# Side-chain choices in a minibinder against FtsY

How can a small protein cover nonpolar side chains that lie among charged ones? This helical site on FtsY, the signal recognition particle receptor from Atribacterota, posed that problem. Valine, proline and methionine lay beside several glutamates and an arginine, and charged groups are costly to remove from water without a partner. All structures and outcomes here were computed, and none was confirmed by experiment.

Target sequence: MEEKKGIFHKWFKGVEKIKEGVKQQFTRLWSADSLQEEDWEALEEMLVQADLGPILAMELVEEFQELKKQKTENGNWQDWLYGKLASILDGNDSSLFSSAQAGAMKAILLAGINGVGKTTLAGKLARYYSLLGEEVALVAADTFRAAAVDQLEIWAERAGCFFFKGSPGADPGSIIFDGIEAARKKNRGFVIIDTAGRSHVNKNLLAELEKMGRIVQKNFSPENIENLLVIDAMAGQNAFLQAESIGKAIPLNGVILSKWDSQAKGGIVFRIKKELELSIKYLGVGEKIEDLQPFDPDQFVKAIVYDEEVP

Starting binder, 70 residues: MEESERRLYEYLMELIEEGLSDEEVLEILSEKGLDDAYYFYRKIKGKNLTLEEFPEFLKKFGFEEFAKRL

Predicted structure:
């Protein structure tokens, strides 16, 4: 409870911009007696700039116009907006392995382009689950960049977990297979796999991800697999394009948004959930392990819509 | 200006010139996987967005890579 409040403050800073825009625009338009098309266009632009995507933004503006026309003395735009945004996030499962079998081997496969913080996230997850008592293995499947392998090895040392790497230039699929086998031999039942990150439009990268996903599927029951996409919250609509493209290569279980702690545009979570039907798992709000915050849909929407801190 | 951005703008102008309803335009764009372009279509149709302004508009809203989908 108290620990959750501290982490809550850090992710809350990442939504201040959308919160201020929502408060400013909806309050102004709700109380105004006379409005022109430019006023509605300003609301729409704010929502698009917040990364909700143009279709949802236009839908919200149209519904808000209708709500204002039918405004009664007891009408409330905040309750309407809360209900609308909360319904988009219905069914979001922020937990990992919610259907996993007790005692079974588990796998996390991390996908994402270079520069999103995927290797740091792999390390944070390894330390987090090690602290929870899991027997963790970290597998370095980025055979292209020696620095990524070195970085992950440092994380494995800090977490006290088993670390597996292949030879430079080795096939990533072979490394994943050998890493899983090595984890079995060492009785490490919680496997975290960091992959190479390249452009999501590169056919070779998508084919490699598909192959890696198949190797994981052959070695773990579906309920014991978390295929997670790591995307940079600052990438805007490009984050959506990444999620859409990579989701065609492997069956994603969810998304982790990195670099959330400042200048993030909070609307992207709604677009990803609505258009791709992918759950938001975590928000990365800083460099420390405790800065990896499980996504809470209700608190997230309340923080955007209502003018009060959420506990 | 990127050639893909000019092609996207010109394509949207063609839809406007065909006199299609907004609903018909959205359906066409959706079938091509270009749903987001409906927002650009509305701005161009409303004379709020010119060809010269289009590249900066796309950049401002984070759509600079979208035009390549056409």

Each step was compared with the parent sequence, meaning the best design up to that point.

## Step 1: Y39R

When it came to Y39R, predicted binding got worse. Tyr39, in binder helix 3, had rested against target Glu44, Val48 and Pro54, whereas the variant could not be placed reliably. Arginine probably suited this partly nonpolar surface less than an aromatic ring did, despite the nearby glutamate.

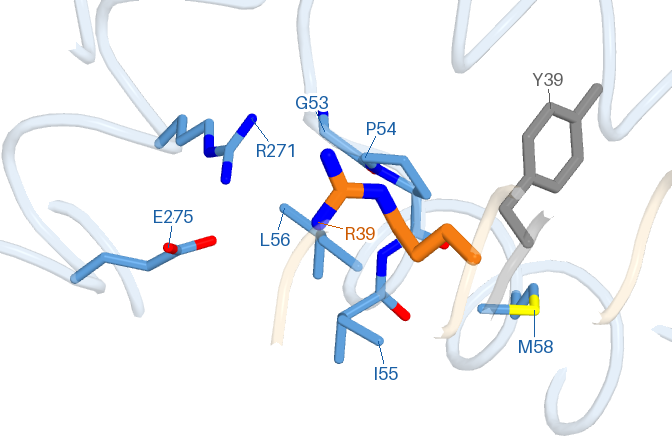
Y39R laid onto the parent's pose near target Pro54, Ile55, Met58 and Arg271, with the old side chain gray, the new one orange and target residues blue. Here and below, any dashes link polar atoms that lie close in one sampled model; a bond that most other predictions lack is treated as absent in the text.

## Step 2: G62S and F63T

For the G62S and F63T variant, computed affinity declined. In this binder loop, Gly62 had grazed target Gln237 and Asn238, while Phe63 covered Pro54 and Gln237. The new contacts were uncertain. Losing either the large ring or glycine's backbone freedom could have been responsible.

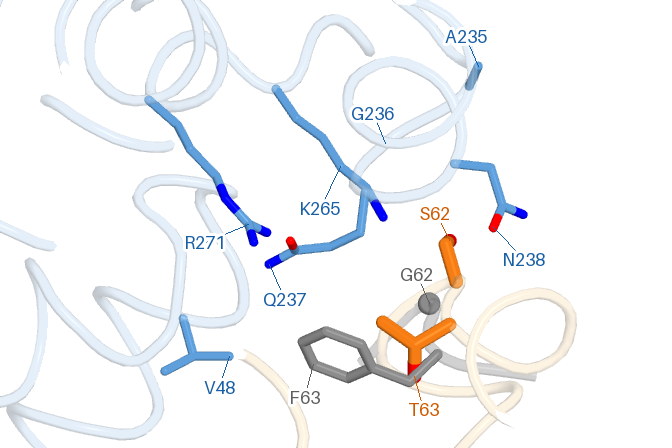
G62S and F63T near target Val48, Gln237, Asn238 and Arg271.

## Step 3: D36M

In the model, D36M appeared to leave the binder worse at binding FtsY. Asp36, in binder helix 3, had touched target Pro54 and formed a salt bridge with Arg271. No dependable arrangement emerged with methionine, which cannot pair with arginine by charge, so the carboxylate probably mattered.

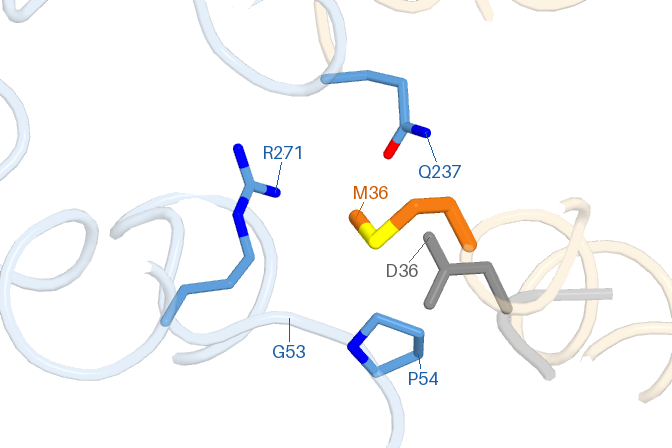
D36M near target Pro54, Gln237 and Arg271.

## Step 4: N48H and F61H

With N48H and F61H, the binder was predicted to hold the target about as firmly, and the parent sequence was retained. Binder loop position 48 only brushed target Glu41 either way. In helix 4, Phe61 had lain against target Glu45, Val48 and Gln49; histidine lost Val48 but added a hydrogen bond to Glu45. A polar gain may have balanced a nonpolar loss.

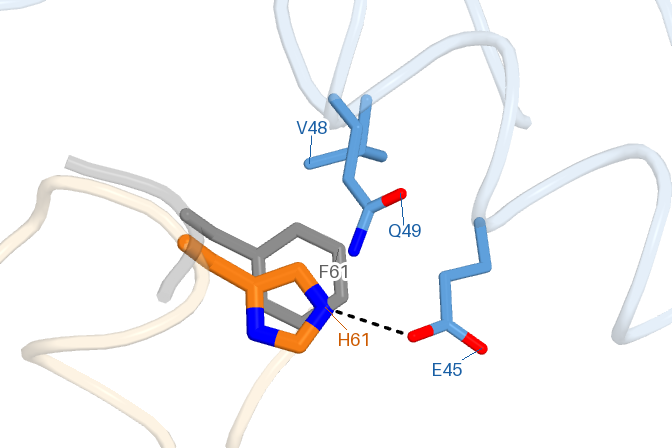
F61H beside target Glu45, Val48 and Gln49.

## Step 5: Y39I

In the presence of Y39I, modelled binding appeared diminished. Tyrosine's contacts with target Glu44, Val48 and Pro54 gave way to an uncertain placement. Hydrophobicity alone seemed insufficient, perhaps because short, branched isoleucine lacks a ring's reach and flat face.

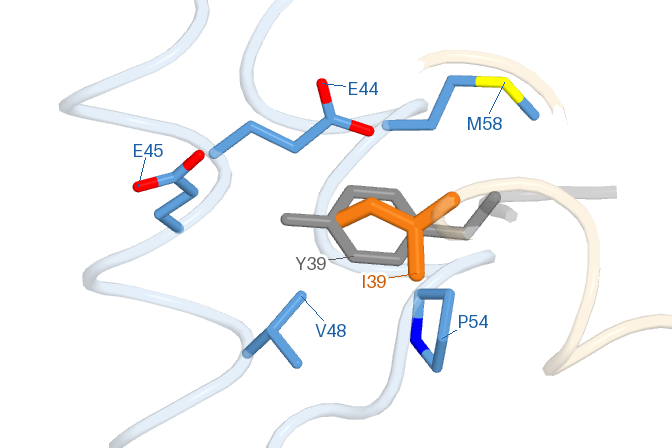
Y39I near target Glu44, Val48, Pro54 and Met58.

## Step 6: K60T and G62S

As for K60T and G62S, predicted binding got worse. Lys60, in binder helix 4, had lightly touched target Glu45 and Gln49, and Gly62 had skimmed Gln237 and Asn238. The variant's position was unclear. Both variants carrying G62S fared worse, casting suspicion on serine, but removing a positive charge near Glu45 could also have hurt.

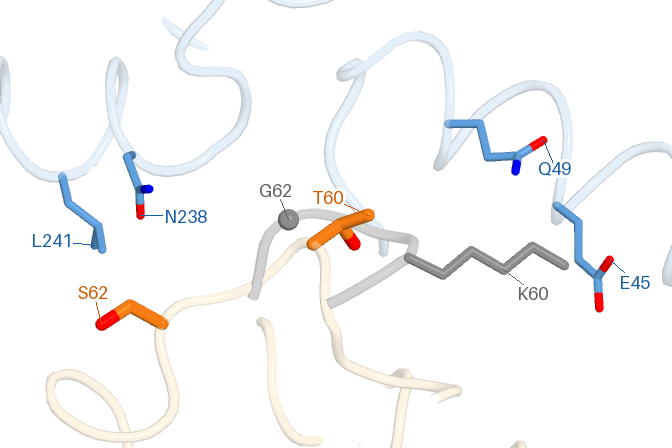
K60T and G62S laid onto the parent's pose near target Glu45, Gln49, Asn238 and Leu241.

## Step 7: Y39F and F61D

For the Y39F and F61D variant, expected affinity declined. Both original binder rings had contacted target Val48, and the altered complex could not be modelled with confidence. Y39F removed only a hydroxyl, whereas F61D put a negative charge at a position facing target Glu45. Repulsion and lost packing were plausible causes, although neither substitution was tested alone.

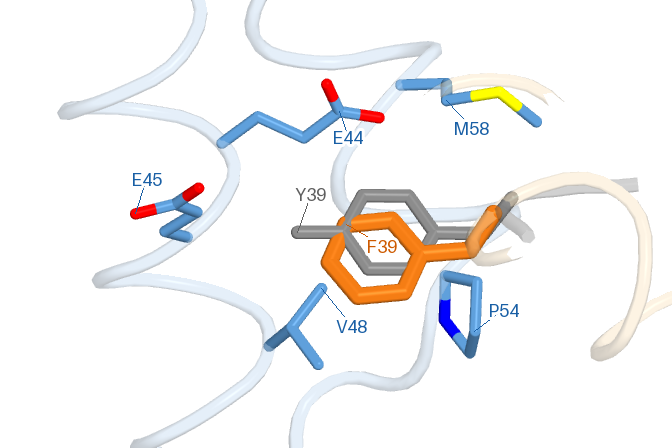
Y39F near target Glu44, Glu45, Val48 and Pro54.

## Step 8: D35P and Y38F

In the model, D35P and Y38F left the binder no better or worse at binding, and neither was kept. In binder helix 3, Pro35 touched target Ile55 more lightly than aspartate had, while Phe38 preserved tyrosine's contact with target Met58. Elsewhere, binder Arg69 came near the similarly charged target Lys248. Neither the lost carboxylate nor the lost hydroxyl seemed essential.

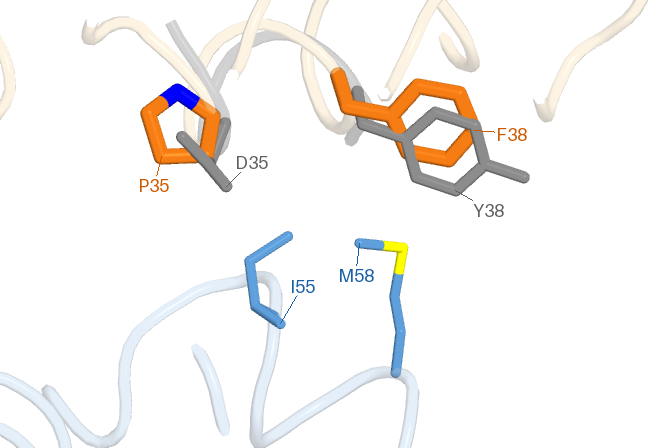
D35P and Y38F beside target Ile55 and Met58.

## Step 9: Y38V and F63N

With Y38V and F63N, the binder was predicted to hold the target less firmly. Binder Tyr38 had leaned on target Met58, and Phe63 on Pro54 and Gln237; their replacements' contacts could not be established. As in step 2, a small polar residue at position 63 may have covered too little surface, though valine could have contributed.

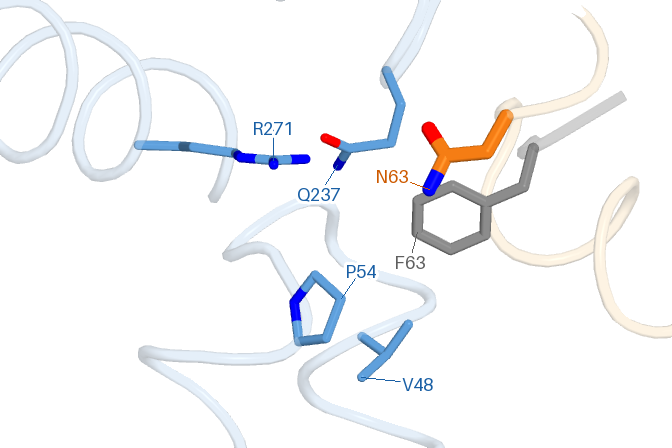
F63N near target Val48, Pro54 and Gln237.

## Step 10: F63W and R69H

In the presence of F63W and R69H, computed binding appeared essentially unaffected, so the parent sequence stood. Binder Trp63 kept the contacts with target Pro54 and Gln237 and added Val48. In helix 5, His69 lost arginine's salt bridge to target Glu244 and only grazed Leu241 and Ser245. The effects may have cancelled, or both may have been small.

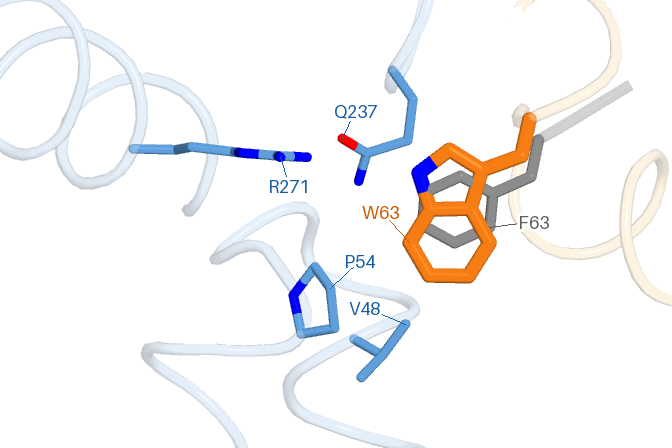
F63W near target Val48, Pro54 and Gln237.

## Step 11: D36N and N48Y

When it came to D36N and N48Y, predicted binding got worse. The variant had no trustworthy placement. Asparagine resembles aspartate in shape but cannot form its salt bridge with target Arg271. That loss fitted step 3, although a bulky tyrosine at binder position 48, previously just touching target Glu41, remained another explanation.

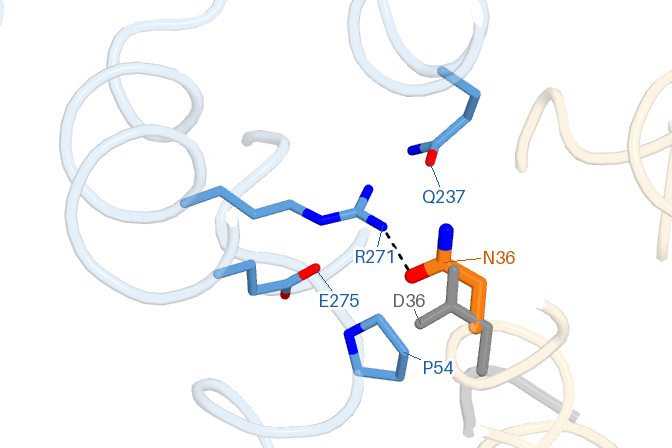
D36N near target Pro54, Arg271 and Glu275.

## Step 12: L20K and F66Y

For the L20K and F66Y variant, computed affinity improved, and both substitutions entered the parent sequence. Binder loop position 20 made no lasting target contact before or after. In helix 5, Tyr66 settled against target Leu241, whereas Phe66 had lacked a steady partner. The added packing may have helped, but an indirect effect of lysine could not be excluded.

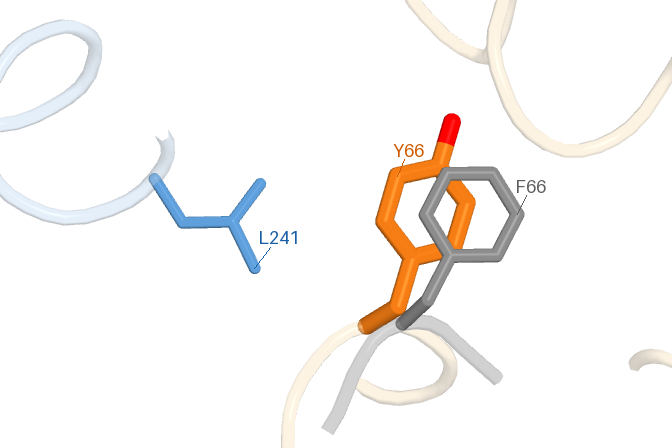
F66Y beside target Leu241.

## Step 13: Y39W

In the model, Y39W appeared to leave the binder far better at binding FtsY, and it was carried forward. Tryptophan retained tyrosine's contacts with target Glu44, Val48 and Pro54, reached Glu45 and Met58, and hydrogen-bonded to Glu44. Its broad ring and NH donor probably suited this mixed surface in a way that arginine, isoleucine and the smaller rings could not match.

Salt bridges also shifted relative to the parent sequence. Binder Lys43 paired with target Glu41 and Glu45, and binder Lys47 with Glu37, while binder Arg42 and Lys60 lost their bridges to Glu44 and Glu45, respectively.

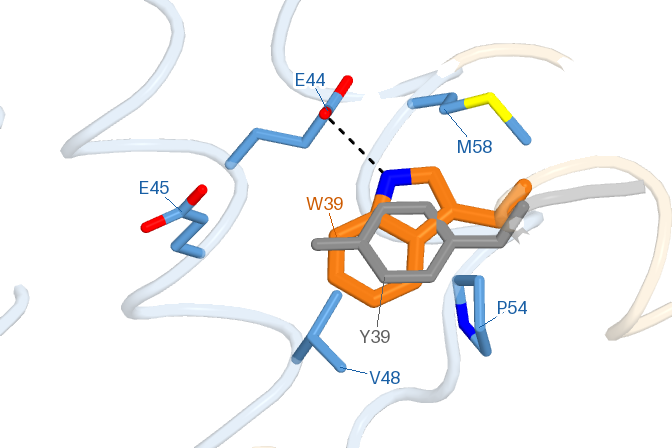
Y39W among target Glu44, Glu45, Val48, Pro54 and Met58.

## Step 14: L26R and Y38I

With L26R and Y38I, the binder was predicted to hold the target more firmly, and both were kept. In binder helix 2, Leu26 had brushed target Ile55, while arginine found no steady partner. Binder Ile38 only skimmed target Ile55 and Met58, replacing tyrosine's closer contact with Met58. Binder Asp36 also approached the similarly charged target Glu275. These contacts did not explain the gain.

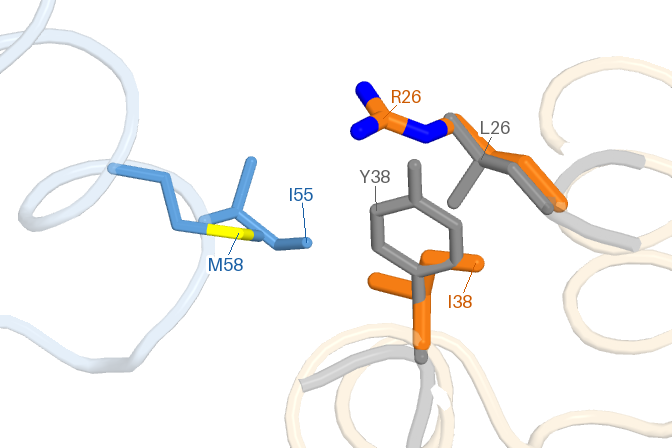
L26R and Y38I near target Ile55 and Met58.

## What this target wants from a binder

The best design combined L20K, L26R, Y38I, Y39W and F66Y. Its predicted binding was far better than the starting binder's, and its interface was modelled with confidence.

Final sequence: MEESERRLYEYLMELIEEGKSDEEVREILSEKGLDDAIWFYRKIKGKNLTLEEFPEFLKKFGFEEYAKRL

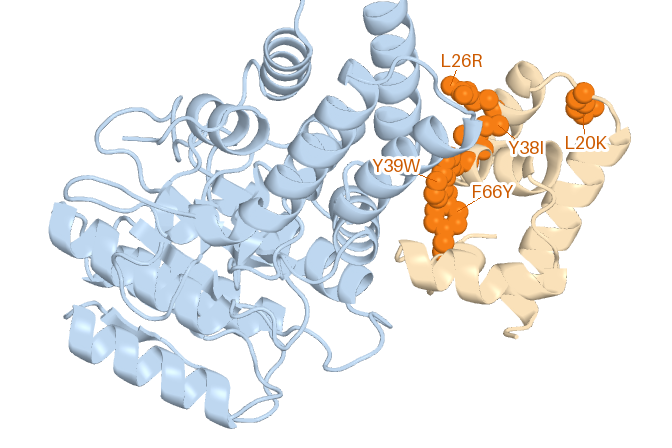
The whole final complex, with the target pale blue, the binder pale orange and side chains that differ from the start as orange spheres.

The predictions favored an aromatic center. The clearest preference was for tryptophan at binder position 39, covering target Val48, Pro54 and Met58 while hydrogen-bonding to Glu44. Binder Phe61 and Phe63 extended that surface, with histidine and tryptophan, respectively, tolerated in paired substitutions. Binder Tyr66 added contact with target Leu241, while position 38 did not need a ring.

Around this center, the favored design carried complementary charges: binder Asp36 for target Arg271, binder Lys43 and Lys47 for target Glu37, Glu41 and Glu45, and binder Arg69 for target Glu244. The predictions argued against arginine or isoleucine at binder position 39 and against removing the charge at 36. Less certainly, because they were tried only in pairs, aspartate at 61, serine at 62 and small polar residues at 63 were also choices to avoid.